The surface that this binder covered on its target, a DUF721 domain-containing protein, was mostly helical. Leucines, a methionine and a valine gave it a nonpolar character, a short loop added a glycine and another leucine, and charged side chains, arginine and glutamate among them, lay alongside.

The target sequence was: MQGMRDLLKKELGRSLQGLSELDRLQAAWPVACGRQLAERARITAFESGTVQIEAEDNVWLAQLLSMRAMLEVELAKIAAVKLSGIHFYLKSFRGDR

The starting design, a minibinder of 81 residues in three helices, was: SEKELKKELAEVVEIADAFLLKNKKLLEKVAKLSPEFKKLLKKAKKAVAKARKEKEIPILQEAIKIIIETLKFFNKVVKAN

Co-folded model of the target and the binder:
Amino acid sequence: MQGMRDLLKKELGRSLQGLSELDRLQAAWPVACGRQLAERARITAFESGTVQIEAEDNVWLAQLLSMRAMLEVELAKIAAVKLSGIHFYLKSFRGDR
Amino acid sequence: SEKELKKELAEVVEIADAFLLKNKKLLEKVAKLSPEFKKLLKKAKKAVAKARKEKEIPILQEAIKIIIETLKFFNKVVKAN
Repeated sequence: MQGMRDLLKKELGRSLQGLSELDRLQAAWPVACGRQLAERARITAFESGTVQIEAEDNVWLAQLLSMRAMLEVELAKIAAVKLSGIHFYLKSFRGDR
Repeated sequence: SEKELKKELAEVVEIADAFLLKNKKLLEKVAKLSPEFKKLLKKAKKAVAKARKEKEIPILQEAIKIIIETLKFFNKVVKAN
């Protein structure tokens, strides 16, 4: 009984096809990870096939790391973007850019 | 079962709501390009809000139908511009 959830995700991915790869990834992020994680982490860049994701703090970073493999699969599927990987980092670590 | 169907449809509506909420700026930008999309987006937001509140199967199904139509039209507008 996965049909309706998959249908929505497929239509979301199709609807995003006119956007750049970064825009598709950013738009797909809340669908891939859910509302709670999307409020605490955001995609900041897509560089050489790697998605850069900024986590608010160490608690959320730890949760994202535990879900990395699943998030990579889901994000690639929904955004229709081929991924080499995901790099998670803390906001303060890259905030001087 | 009816209880299981309602639960699944409600989860799909929650996914749709999360998409609408977190992509508000993108959707509004596209709505400025197309009055037809703007009307459909408004209808979708109302349907999703109603379905999240009432959670009855027909209301949930209607919201999902409208959101899928909205996504198809979004793609049409983006590709035209």

All structures and effects on binding described here were predicted by computer, and none was measured in a laboratory. Each variant was made from, and compared with, the best design up to that point, called the parent sequence.

The Ile68Tyr variant was predicted to bind the target better than the starting design. In the binder's third helix, Ile68 had rested against target Leu7 and Glu11. Tyrosine kept the contact with Glu11, lay against target Leu8 and formed a hydrogen bond to its backbone. A ring tipped with a hydroxyl can cover nonpolar surface while satisfying a polar group, which may explain the gain. Other contacts shifted too: binder Phe19 reached target Leu16, while binder Ile64 left target Met4. This variant became the parent sequence.

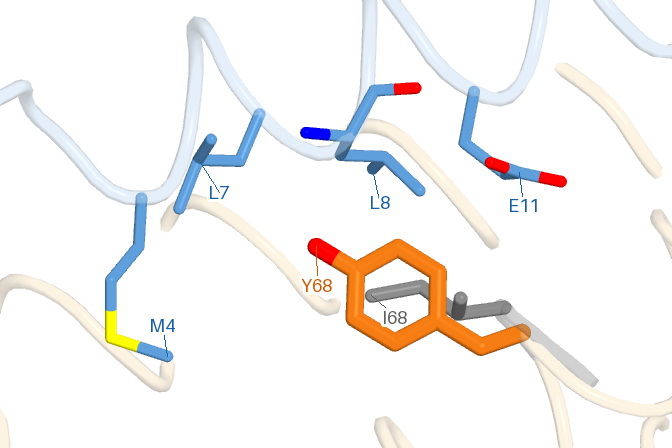
Ile68Tyr is shown with target Met4, Leu7, Leu8 and Glu11, with the old side chain in gray, the new one in orange and the target's residues in blue. Each close-up shows one of several predicted models, with close polar atoms joined by dashes; the discussion ignores those that don't recur across predictions.

Once Lys79Tyr was introduced, the modelled interaction with the target weakened sharply. Lys79, near the end of the third helix, had only grazed target Gln17, whereas tyrosine settled against Gly18 in the target's loop. Meanwhile binder Glu8 lost its hold on target Met4, and binder Lys72 parted from target Glu11. A bulky ring at one end of the interface may have disturbed the fit along its length. Lys79 was retained.

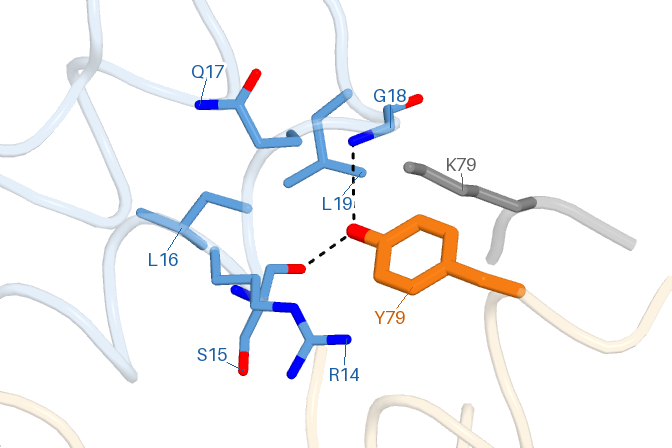
Lys79Tyr is shown beside the target segment from Arg14 to Leu19, including Gln17 and Gly18.

Against the target, the Tyr68Trp variant was predicted to perform far worse than the parent sequence. Tryptophan gave up both the packing and the hydrogen bond with target Leu8 and lay on Leu7 and Glu11, as isoleucine had. Binder Val78 also lost contact with target Leu19. An aromatic ring alone was apparently insufficient, perhaps because the larger indole could not place its polar group where tyrosine did. Tyr68 stayed.

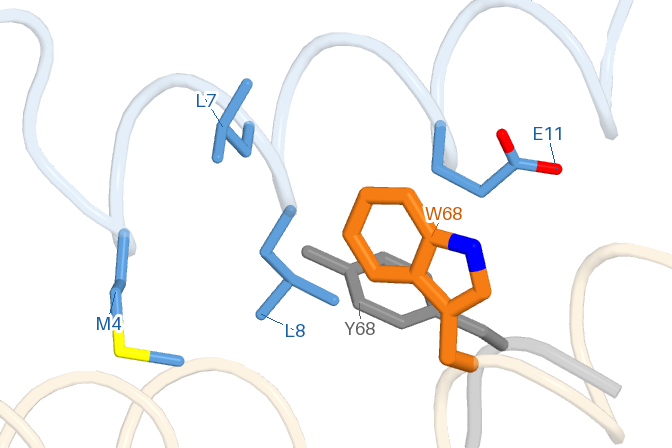
Tyr68Trp is shown with target Met4, Leu7, Leu8 and Glu11.

The computed outcome of Ile59Val was no real change in binding. Neither side chain made a lasting contact with the target from this position early in the third helix, so shortening it by a carbon presumably removed nothing from the interface. The mutation was not carried forward.

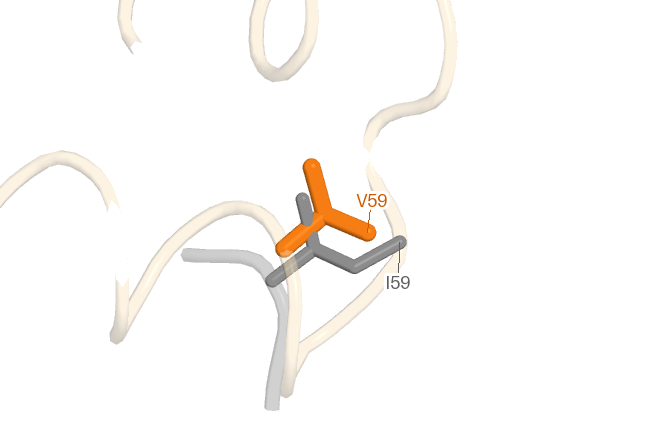
Ile59Val is shown with no target residue near enough to be drawn.

For the Asn23Ile variant, the prediction was much poorer binding. Asn23, in the binder's first helix, had touched target Ala27 and made a hydrogen bond to its backbone. An isoleucine side chain cannot make that bond, and its loss was a plausible cause. The variant could not be placed reliably on the target, however, so its own contacts were unknown. It was set aside.

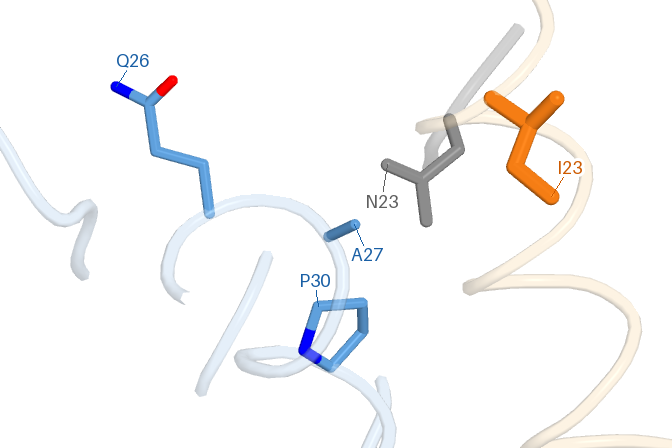
Asn23Ile is shown with target Gln26, Ala27 and Pro30.

With Phe74Val in place, the predicted interaction became much weaker. From the third helix, Phe74 had covered target Ser15 and Leu19, and with valine no dependable arrangement of the complex emerged. A short, branched side chain probably could not span the distance to the target's loop as the ring had, and valine is also less suited to a helix. The parent sequence kept Phe74.

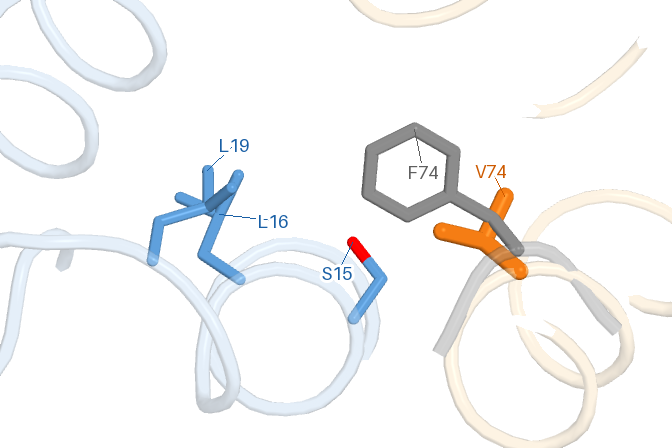
Phe74Val is shown with target Ser15, Leu16 and Leu19.

The Leu21Glu variant outperformed the parent sequence in predicted binding. Leu21, in the first helix, had leaned on target Arg35, and glutamate replaced that nonpolar contact with a salt bridge. The new carboxylate also came close to target Glu39, but attraction to the arginine seemed to outweigh any repulsion. The parent sequence now carried Ile68Tyr+Leu21Glu.

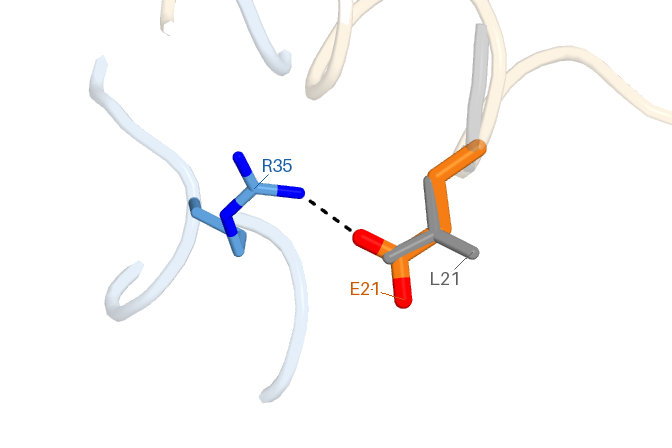
Leu21Glu is shown with target Arg35.

The outcome of Phe19Leu was a large loss of predicted binding. Phe19 had extended from the first helix onto a hydrophobic patch formed by target Leu12, Leu16 and Val31. The leucine variant had no well-defined position on the target. Because leucine is also hydrophobic, the result suggested that this patch called for the reach and flat face of the ring. Phe19 was kept.

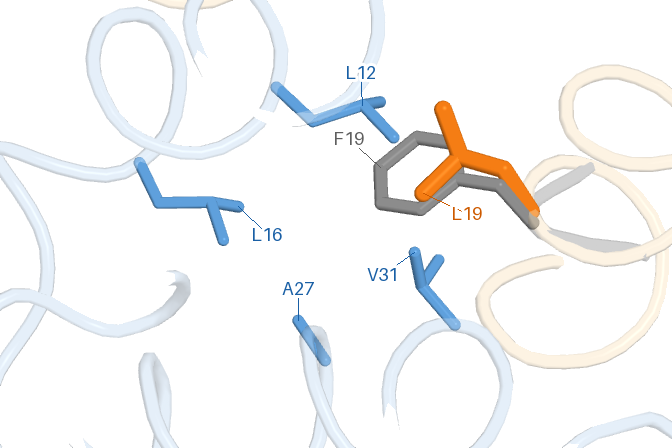
Phe19Leu is shown laid onto the earlier design's pose, with target Leu12, Leu16, Ala27 and Val31.

The Leu26Glu variant was expected to bind far less well than the parent sequence. Binder Leu26, in the first helix, had met Leu19 of the target's loop in a simple hydrophobic pairing. The model found no convincing placement for the variant, possibly because a carboxylate there would have to shed water without gaining a polar partner. The mutation was dropped.

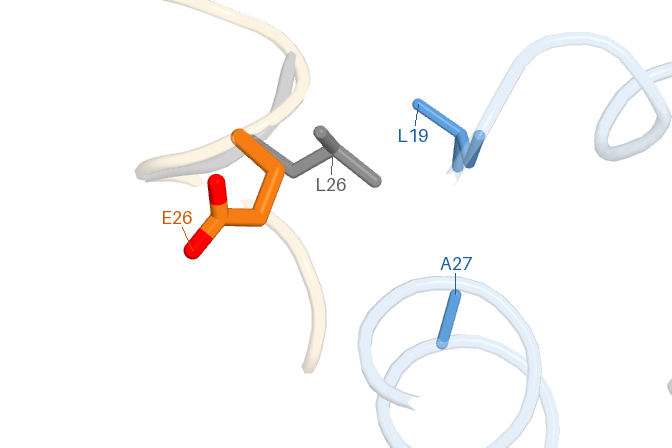
Leu26Glu is shown superimposed on the earlier design's pose, with target Leu19 and Ala27.

After Lys45Glu was introduced, the computed interaction persisted essentially unaltered. This position in the second helix had no consistent contact with the target before or after, which probably explained why even a reversal of charge mattered so little. The parent sequence was left as it was.

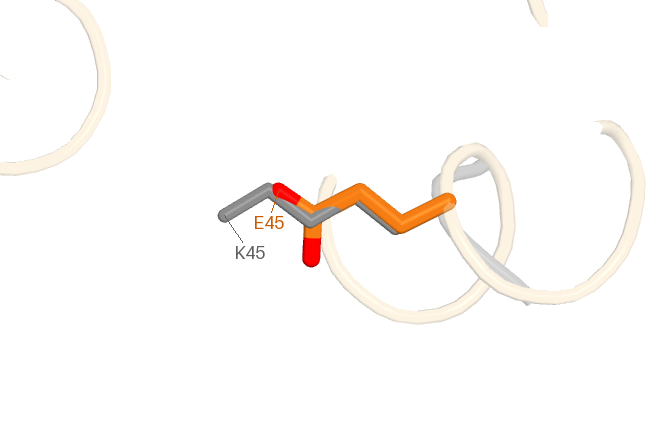
Lys45Glu is shown without target residues, none being close enough to draw.

In the predictions, the Tyr68Glu variant fared worse against the target than the parent sequence. Tyr68 had lain against target Leu8 and Glu11, whereas glutamate only brushed Glu11. Losing the ring's packing surface was a likely cause, and bringing an acid toward another acid may have added to it. Tyrosine remained, having been favored over isoleucine, tryptophan and glutamate alike.

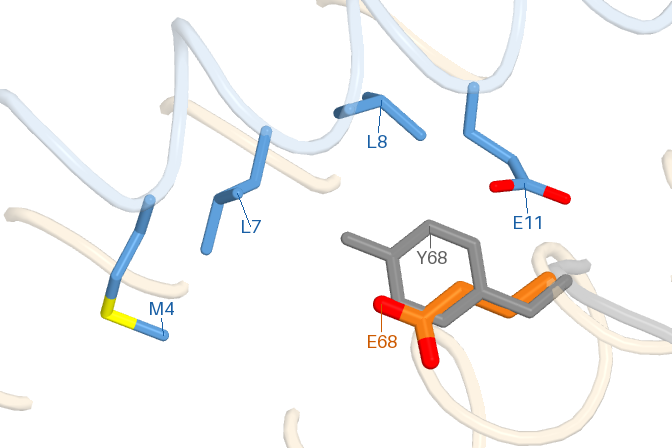
Tyr68Glu is shown with target Met4, Leu7, Leu8 and Glu11.

The modelled result of Ala18Ser was a loss of binding. Ala18, in the first helix, had sat against target Arg35, but serine made only glancing contact with Arg35 and Pro30. A new salt bridge between binder Glu8 and target Arg5 did not make up the difference. Alanine may have been preferable both as a small nonpolar surface and as the better helix former, and it was retained.

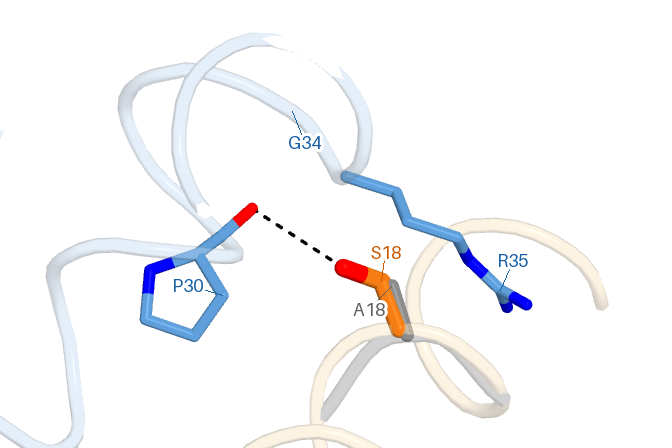
Ala18Ser is shown with target Pro30, Gly34 and Arg35.

The Arg52Gly variant was predicted to bind about as well as the parent sequence. Arg52, in the second helix, had held its positive charge near target Arg35, and glycine made no stable contact. Either the repulsion was minor or its relief was offset by the cost of glycine in a helix; the contacts did not distinguish the two. The mutation was not adopted.

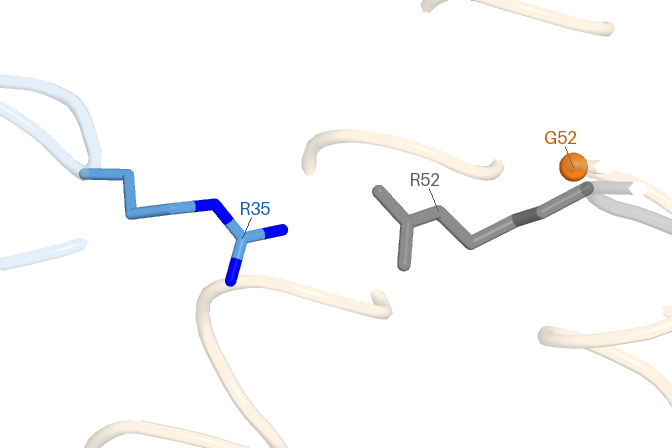
Arg52Gly is shown with target Arg35.

Once Glu8Asn was made, the modelled interaction weakened greatly. Glu8, early in the first helix, had rested on target Met4 and formed a hydrogen bond to its backbone. Asparagine is shorter and uncharged and may have been unable to reproduce that contact, although the variant's position was too uncertain to show this. Glu8 stayed in the parent sequence.

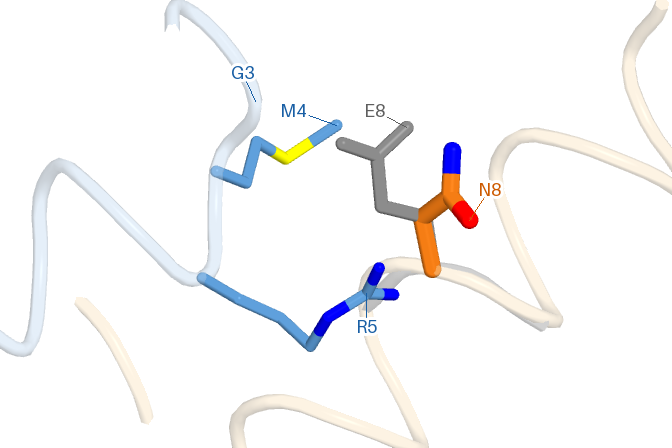
Glu8Asn is shown laid onto the earlier design's pose, with target Gly3, Met4 and Arg5.

Against the target, the Glu8Ser variant was computed to perform far worse than the parent sequence. It too lacked a reliable bound arrangement. Serine and asparagine can both form hydrogen bonds, so polarity alone seemed inadequate for engaging target Met4. Glutamate's length, its charge or both probably mattered, and it was again retained.

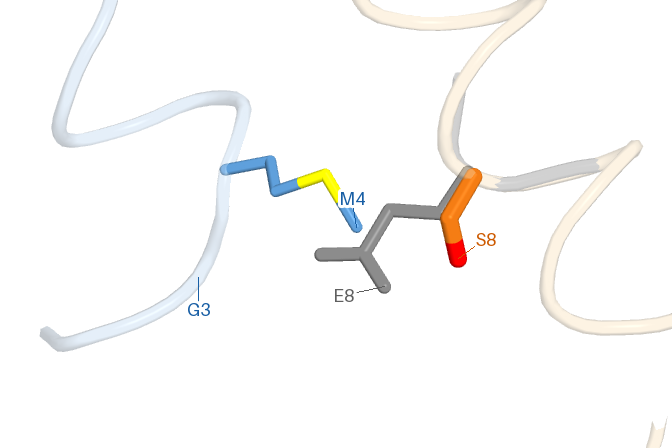
Glu8Ser is shown superimposed on the earlier design's pose, with target Gly3 and Met4.

The outcome of Glu14Tyr was a steep fall in predicted binding. From the first helix, Glu14 had engaged target Arg35 through a salt bridge and a hydrogen bond involving the backbone, whereas tyrosine merely lay against it. Binder Glu11 also lost its salt bridge to target Arg5, and binder Leu9 left target Met4. New contacts, such as binder Phe19 with target Ala27, suggested that the binder had shifted into a less favorable fit. The variant was set aside.

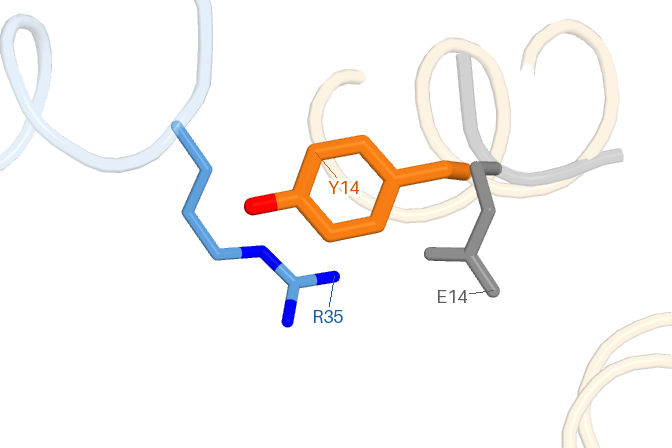
Glu14Tyr is shown with target Arg35.

The Val78Tyr variant was predicted to bind much more weakly. Near the end of the third helix, Val78 had fitted against target Gly18 and Leu19, and with tyrosine the complex could not be modelled with confidence. Glycine allows a close approach to the backbone, which may have left too little room for a large ring. Val78 was kept.

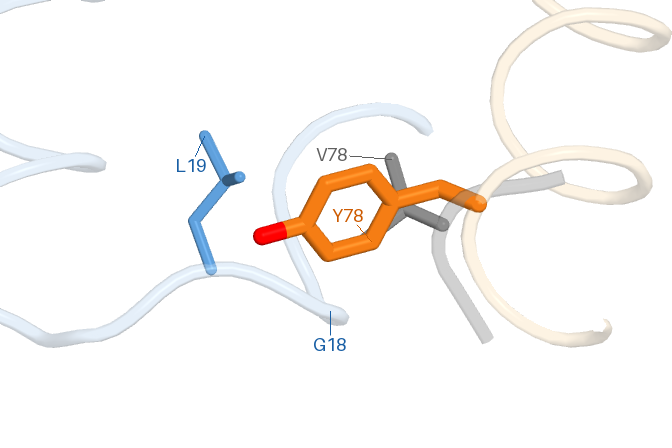
Val78Tyr is shown with target Gly18 and Leu19.

When Lys22Gly was introduced, the predicted interaction strengthened. Lys22, in the first helix, had touched target Pro30 and formed a salt bridge with target Glu39, while glycine scarcely reached Pro30. Binder Glu14 and Glu21 lost their salt bridges to target Arg35, with Glu21 now resting against it, and binder Ile15 left target Val31. Binder Phe74, however, gained contact with target Leu16. Removing the long side chain may have let the helices settle differently, but the contacts did not clearly explain the gain. The mutation was carried forward.

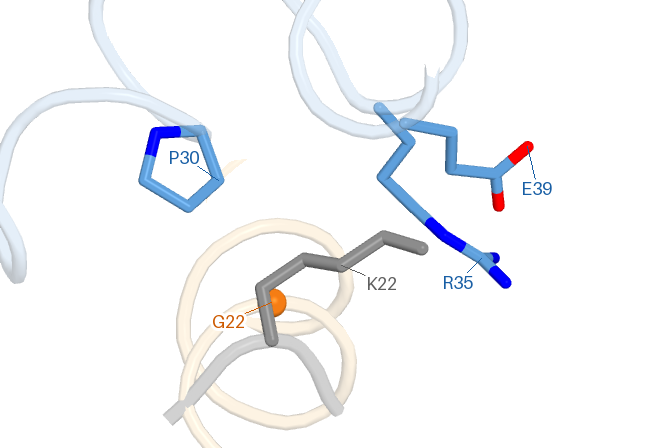
Lys22Gly is shown with target Pro30, Arg35 and Glu39.

The best design overall was Ile68Tyr+Leu21Glu+Lys22Gly. Its interface was modelled with confidence, and it was predicted to bind far better than the starting design.

Its sequence was: SEKELKKELAEVVEIADAFLEGNKKLLEKVAKLSPEFKKLLKKAKKAVAKARKEKEIPILQEAIKIIYETLKFFNKVVKAN

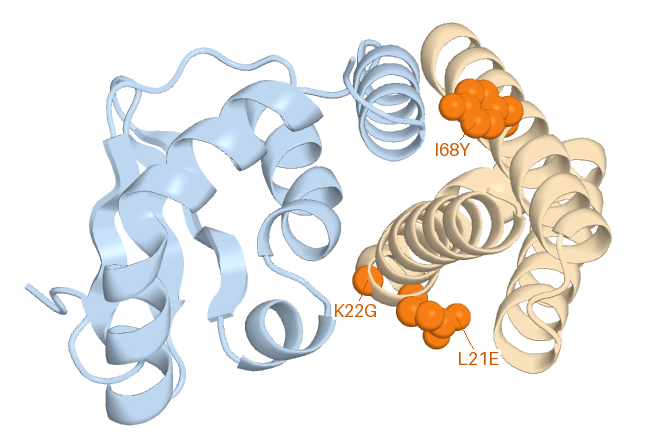
The whole final complex is shown with the target in pale blue, the binder in pale orange and the mutations Ile68Tyr+Leu21Glu+Lys22Gly as orange spheres.

Taken together, the predictions favored a binder whose first and third helices laid closely fitted nonpolar side chains along the target. Binder Phe19 was best left aromatic for target Leu12, Leu16 and Val31, as was binder Phe74 for target Ser15, Leu16 and Leu19. The target's loop was suited by a hydrophobic leucine at binder position 26 and a compact valine at 78. At position 68 the preferred residue was tyrosine, able both to pack against target Leu8 and to bond to its backbone. Binder Val12, Ile15 and Leu71 also lined the interface, but were never varied.

Around this core, the predictions favored binder Glu8 beside target Met4, Asn23 at the backbone of target Ala27, and small residues at binder positions 18 and 22, alanine and glycine respectively. Near target Arg35 they preferred glutamate at binder positions 14 and 21, although in the final complex the salt bridge to that arginine came from binder Asp17. The mutations at binder positions 45, 52 and 59 made little predicted difference. The changes to avoid, by these predictions, were shrinking the interface phenylalanines, putting charge at positions 26 or 68, enlarging Tyr68 to tryptophan, giving up Glu8, Glu14 or Asn23, and placing bulky rings against the target's loop from positions 78 and 79.